# Reading the interface of a minibinder against a cold shock protein

The starting design was a helical minibinder of 94 residues, modelled with its third and fourth helices lying against a CspA-family cold shock protein from Oxalobacteraceae.

Target sequence: MNEGRIKNFDILKGFGFITRPKGKELFFHWTDVKSHHQGAAVLVGALVNFEISEEKPNRAKNVILVT

Starting binder sequence: SERRRRAEELAEKAARGELSPEEAEELLELIAELSPSPLIRRSARQNARQFREARRRYEAWDPEKYRRIVRFRFRAFVREAMRHLGIRVRFRSQ

Computed backbone of the complex, before any changes:
Amino acid sequence: MNEGRIKNFDILKGFGFITRPKGKELFFHWTDVKSHHQGAAVLVGALVNFEISEEKPNRAKNVILVT
Amino acid sequence: SERRRRAEELAEKAARGELSPEEAEELLELIAELSPSPLIRRSARQNARQFREARRRYEAWDPEKYRRIVRFRFRAFVREAMRHLGIRVRFRSQ
């Protein structure tokens, strides 16, 4: 649905930003990455799918690494 | 190779939550050198830079916060990196 790439990720602070072909960059926290049963790593440059938070429209949630 | 064996040793320490910040930076640099995955190499370089930058800015390392970083965010990255290198390390959920 929503698609973008992880622009950067601060592993010490636990957050980063997603760039999109259209629209502003979106904030994400590492706990927004959907992978609780697999312990997925955050990879800079990876293609992701995500939802935009209704409560915080500049924040991604349910982030899924496509690649 | 000597670097691959060192990476395995450090990854086992990471799995036990026993990795120092200096050792984490070393492991990240080894991953950046050894990994066949361009994404993992790129991420490893950025992560290593972040450890170096934190030290340069004189940020205090809260031992408990650091242990949580190693236990969760860093462990996930190391697990993925080791899988791509074919290095078997047991990562327990504790």

The binder covered a largely hydrophobic patch. In helix 3, its Leu39, Arg42, Ser43 and Gln46 met the target stretch from Val44 to Ala46, while its Asn47, Gln50 and Phe51 met the stretch from Phe9 to Leu12. Helix 4 also reached target Ile11 and Leu12, and extended the interface to target Trp30, Ala41 and Leu43.

Nothing here was measured: the structures were computed, and every effect on binding reflects a prediction model's assessment of the interface. Each mutant was made from, and compared with, the best design so far, called the baseline.

## 1. Phe77Asp

Phe77Asp, in helix 4, made the design far less likely to bind, by the model. The phenylalanine had rested against target Leu43, and the mutant could not be placed reliably on the target. A short, charged side chain was probably a poor partner for that leucine.

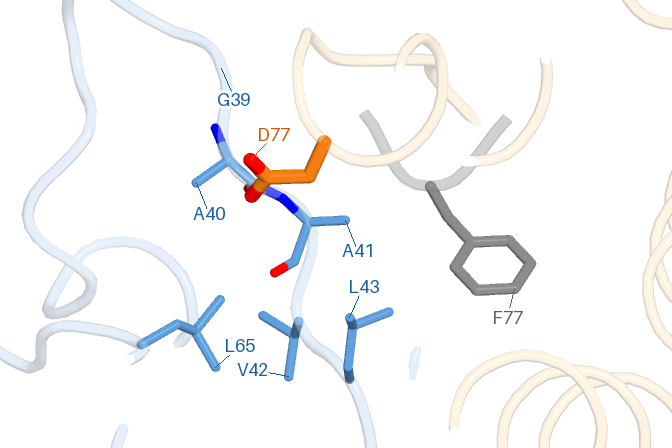
Phe77Asp laid onto the earlier pose, with the old side chain in gray, the new one in orange, and target residues including Ala41, Val42 and Leu43 in blue. Only one of the repeated predictions is pictured each time, with dashes for its possible hydrogen bonds; the text follows the consensus of the predictions, so the two can differ.

## 2. Phe74Asp

In the same helix, Phe74Asp was expected to hurt binding greatly. The original ring lay against target Ile11, whereas the mutant had no dependable docking arrangement. Burying a carboxylate is costly, which may explain why aspartate could not replace a nonpolar residue here.

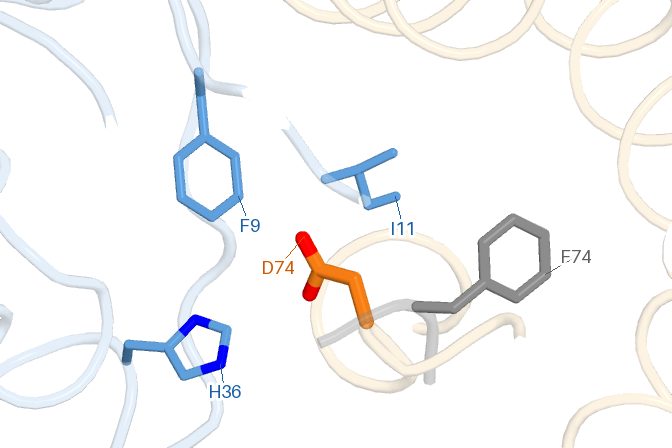
Phe74Asp with target Phe9, Ile11 and His36.

## 3. Ser43Tyr

The model judged Ser43Tyr, in helix 3, less likely to bind. Serine had hydrogen-bonded to the backbone of target Val44. Tyrosine bonded to the backbone of target Val42 instead and touched target Phe9, Ile11, Val42 and Val44, while binder Ile69 gained contact with target Ile11. The broader contact did not pay off, suggesting that this position suited a small residue with a short-range hydrogen bond.

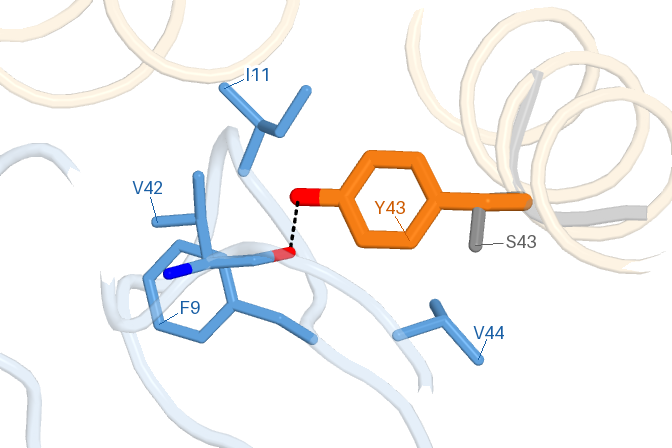
Ser43Tyr, with the old binder laid onto the new pose, beside target Phe9, Ile11, Val42 and Val44.

## 4. Arg73Phe and Phe74Ala

Together, the helix 4 substitutions Arg73Phe and Phe74Ala were expected to hurt. Arginine had hydrogen-bonded to the backbone of target Ile11 and Leu12 while lying against Gly14 and Trp30. The new Phe73 made only nonpolar contacts, with target Phe9, Ile11, Trp30 and Val42, and binder Ala74 had no lasting contact with the target.

The binder also shifted, and its Phe51 and Trp61 left target Leu12. Lost hydrogen bonds and lost bulk could both have contributed.

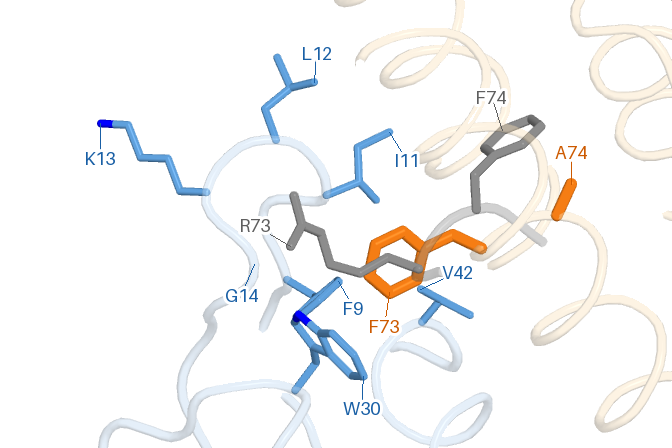
Arg73Phe and Phe74Ala with target residues including Phe9, Ile11, Leu12 and Trp30.

## 5. Arg73Met

On its own, Arg73Met left the design less likely to bind, by the model. Methionine settled against target Phe9, Trp30 and Val42, and binder Phe77 also reached Val42. Methionine could not reproduce arginine's hydrogen bonds to the target backbone, however, and in this baseline the new packing apparently failed to make up for them.

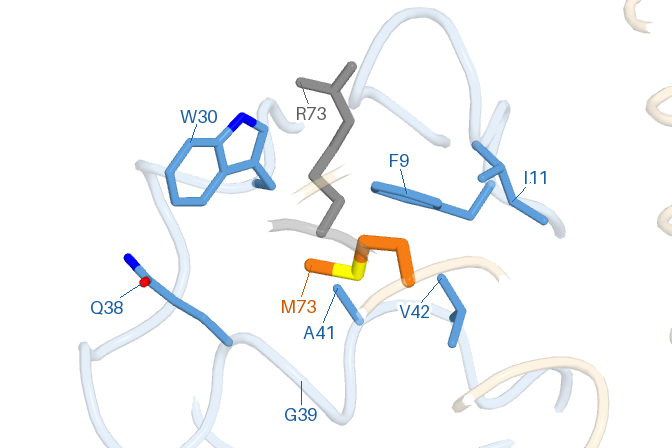
Arg73Met with target residues including Phe9, Ile11, Trp30 and Val42.

## 6. Asn47Asp

Asn47Asp, in helix 3, was expected to hurt. Both side chains touched target Ile11, and binder Gln46 even gained contact with target Asn8 and a hydrogen bond to the Phe9 backbone. The contacts alone did not explain the decline. Since the two residues are similar in shape, a negative charge beside a hydrophobic surface was a plausible cause.

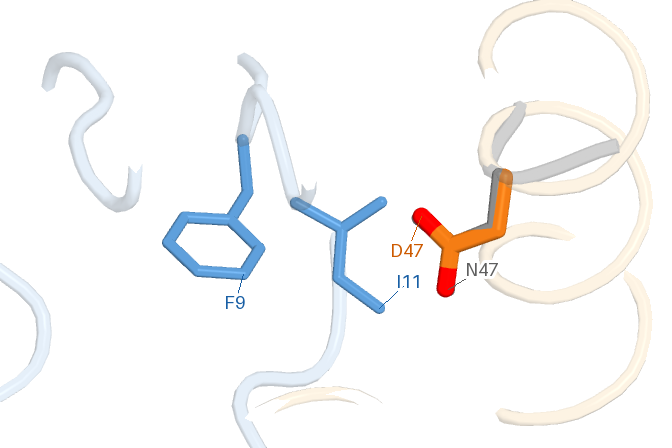
Asn47Asp beside target Phe9 and Ile11.

## 7. Arg42Lys and Phe74Asn

Combining Arg42Lys in helix 3 with Phe74Asn in helix 4 made binding far less likely, by the model. The original residues had touched target Val44 and Ile11, respectively, and the mutant gave no trustworthy pose. The resemblance to Phe74Asp pointed toward polarity at position 74, although the lysine was not tested separately.

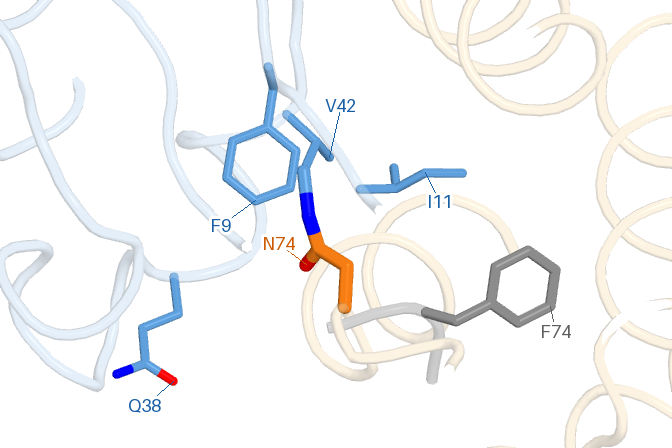
Phe74Asn with target Phe9, Ile11, Gln38 and Val42.

## 8. Phe72His

Phe72His, in helix 4, was expected to help, and this mutant became the baseline. Histidine lay against target Trp30 just as phenylalanine had, so the contacts offered no clear explanation. A smaller, more polar ring may have kept the aromatic interaction while better tolerating nearby water.

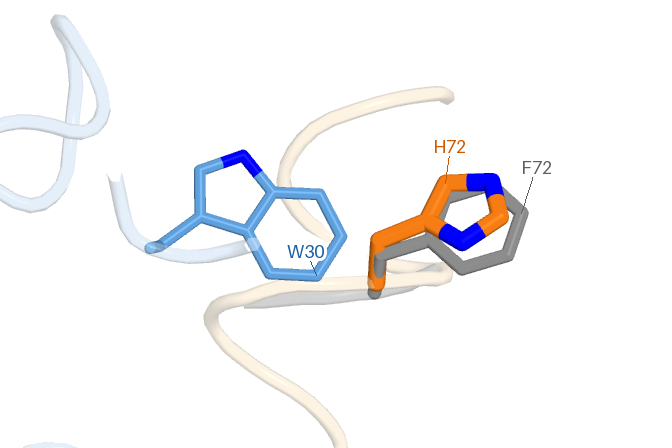
Phe72His beside target Trp30.

## 9. Leu39Ile

With Leu39Ile in helix 3, the model found the design less likely to bind, so leucine stayed. Leucine had covered target Gly45 and Ala46, whereas isoleucine touched target Leu43. Binder Ile40 lost its own contact with Leu43, although binder Ala76 gained one with target Ala41. Isoleucine branches closer to the backbone, and that shape may have fitted the small glycine and alanine less well.

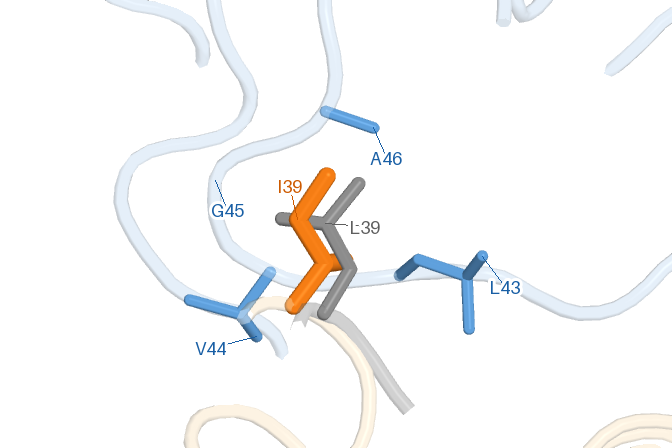
Leu39Ile with target Leu43, Val44, Gly45 and Ala46.

## 10. Ala14Leu and Phe74Val

The mutant pairing Ala14Leu with Phe74Val was more likely to bind, by the model, and both substitutions were carried forward. Binder position 14, in helix 1, had no consistent target contact before or after. Valine at position 74 only grazed target Ile11, against which phenylalanine had packed.

These contacts did not account for the gain. Better packing within the binder was one possibility, but neither substitution could be credited alone. The result did show that position 74 could do without an aromatic ring in this setting.

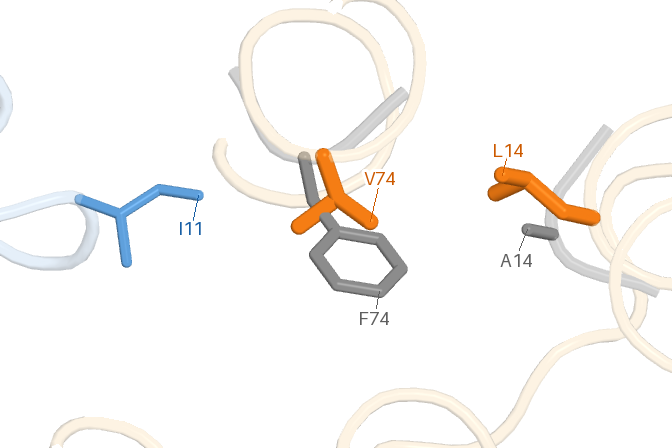
Phe74Val and Ala14Leu, shown with target Ile11.

## 11. Gln50Ser

Gln50Ser, in helix 3, was expected neither to help nor to hurt, and it was not kept. Glutamine had hydrogen-bonded to the backbone of target Phe9 and Ile11 and touched Asp10, Ile11 and Leu12. Serine retained only the Leu12 contact. Those bonds may have offered little net benefit, since polar groups give up bonds to water when they enter an interface.

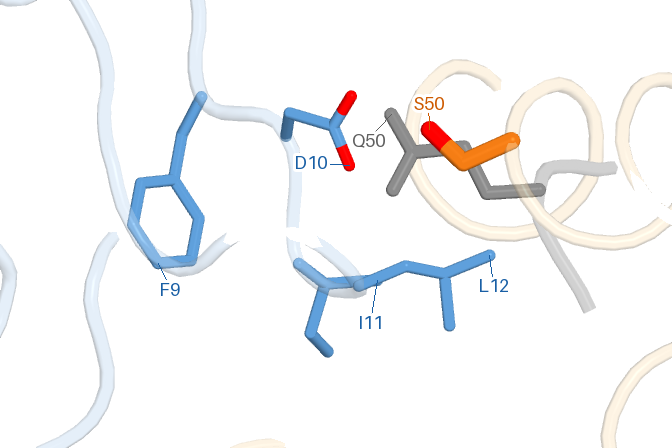
Gln50Ser with target Phe9, Asp10, Ile11 and Leu12.

## 12. Leu39Glu and Arg73Asn

Leu39Glu together with Arg73Asn was expected to hurt severely. Glutamate gave up leucine's contacts with target Gly45 and Ala46 and merely brushed Val44. Asparagine touched target Phe9, Ile11 and Trp30, and hydrogen-bonded to His36 and the Ile11 backbone.

The pose moved, and binder Arg42 and Gln46 both lost target Val44. A charge at position 39 may have dislodged that part of helix 3, but its effect could not be separated from the asparagine's.

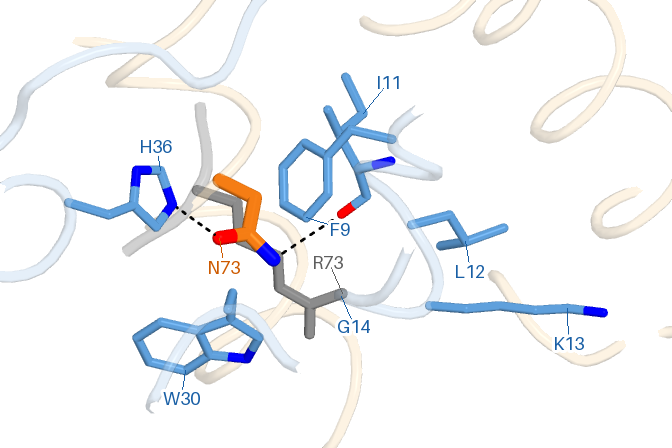
Arg73Asn with target residues including Phe9, Ile11, Trp30 and His36.

## 13. Asn47Tyr

By the model, Asn47Tyr made binding more likely, and it joined the baseline. Asparagine had touched only target Ile11. Tyrosine spanned target Phe9, Ile11 and Val44 and hydrogen-bonded to the backbone of Val42, while binder Ser43 gained packing against target Val44.

The ring probably suited the hydrophobic patch, with the hydroxyl satisfying a backbone group. Tyrosine at binder position 43 had reached much the same site with the opposite outcome, perhaps because it sacrificed serine's hydrogen bond.

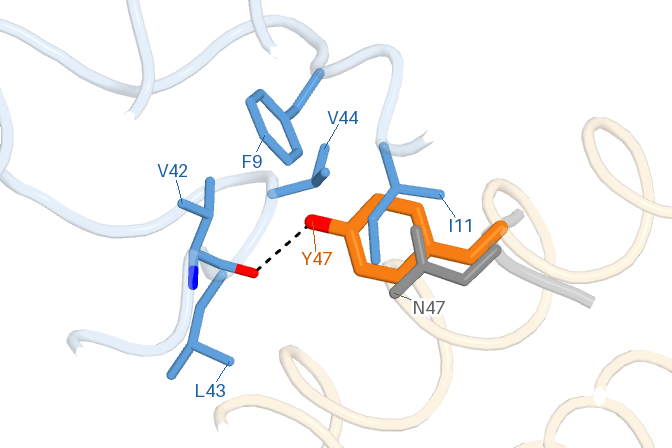
Asn47Tyr with target Phe9, Ile11, Val42, Leu43 and Val44.

## 14. Arg42Glu

The charge reversal Arg42Glu left the design about as likely to bind, by the model, and the baseline stood. Glutamate did not maintain arginine's contact with target Val44, and binder Ser43 stopped packing there too. Neither those contacts nor the positive charge appeared essential.

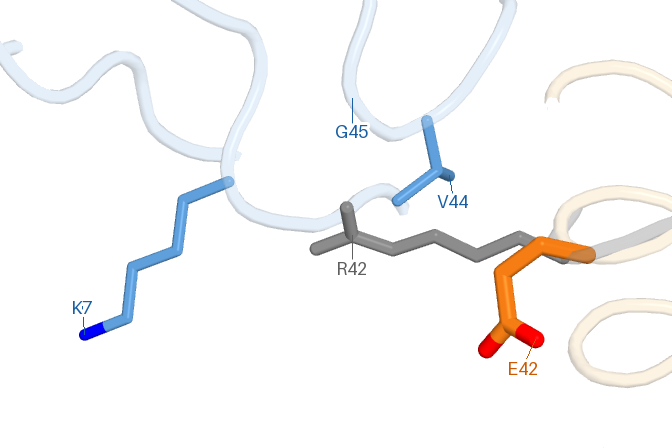
Arg42Glu with target Lys7, Val44 and Gly45.

## 15. Arg73Ala and Ala76Pro

Little change in binding was expected from Arg73Ala with Ala76Pro, both in helix 4, and neither was adopted. In this baseline, Arg73 touched target Ile11, Gly14 and Trp30 but no longer made its earlier backbone hydrogen bonds. Alanine kept only the Ile11 contact. Proline pressed against target Gly39 and Ala40, which Ala76 had only skimmed, and binder Ser43 lost its packing against target Val44. Arginine may have mattered less by this stage, or proline may have offset its loss.

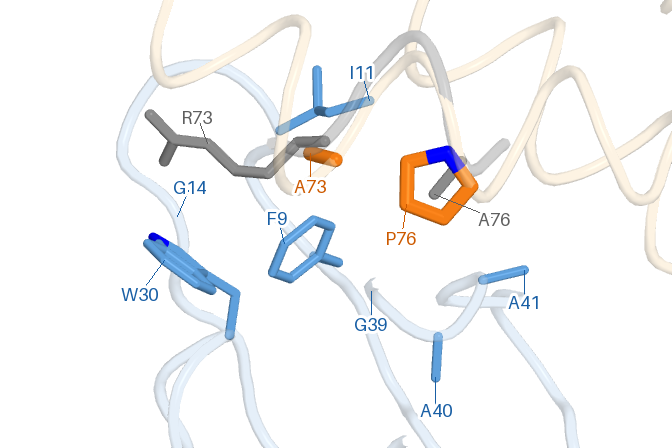
Arg73Ala and Ala76Pro with target residues including Ile11, Trp30, Gly39 and Ala40.

## 16. Arg73Thr

The model rated Arg73Thr about as likely to bind as the baseline, so arginine remained. Threonine touched target Phe9, Ile11 and Trp30 and hydrogen-bonded to the Ile11 backbone, while binder Ser43 again lost packing against target Val44. This single substitution suggested that arginine was replaceable here. The contrast with Arg73Met could reflect threonine's hydrogen bond, the changed baseline, or both.

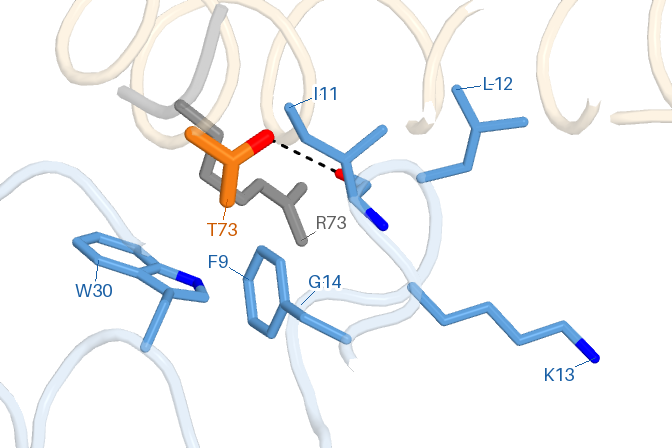
Arg73Thr with target residues including Phe9, Ile11, Gly14 and Trp30.

## The resulting design

The best design overall was mutant 13, which carried Ala14Leu, Asn47Tyr, Phe72His and Phe74Val. By the model, it was far more likely to bind than the starting design, and its interface was predicted with confidence.

Final binder sequence: SERRRRAEELAEKLARGELSPEEAEELLELIAELSPSPLIRRSARQYARQFREARRRYEAWDPEKYRRIVRHRVRAFVREAMRHLGIRVRFRSQ

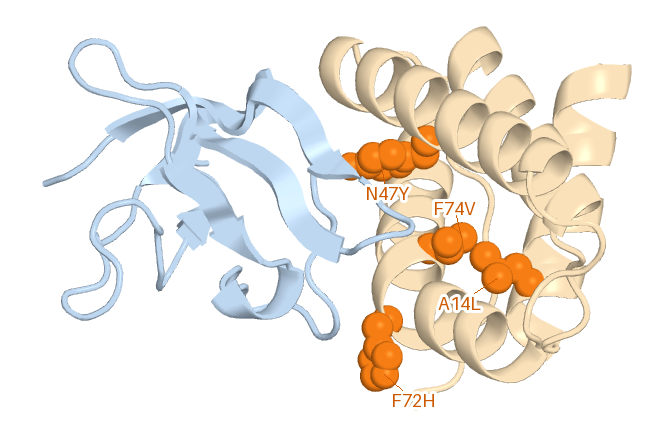
The whole final complex, with the target in pale blue, the binder in pale orange, and side chains that differ from the start as orange spheres.

## What this target wants from a binder

The predictions favored covering the hydrophobic surface around target Phe9, Ile11, Leu43 and Val44 while hydrogen-bonding to the nearby backbone. On binder helix 3, that meant tyrosine at 47, a small serine at 43 and leucine at 39. On helix 4, they favored histidine at 72 against target Trp30, phenylalanine at 77 against target Leu43, and a nonpolar residue at 74, where valine was tested only alongside Ala14Leu.

Binder positions 42 and 50 each tolerated a quite different side chain, as did position 73 in the final baseline. The predictions argued against aspartate at 47, 74 or 77, a bulky ring at 43 and isoleucine at 39. With less certainty, because they came in pairs with other substitutions, asparagine at 74 and glutamate at 39 were also choices to avoid.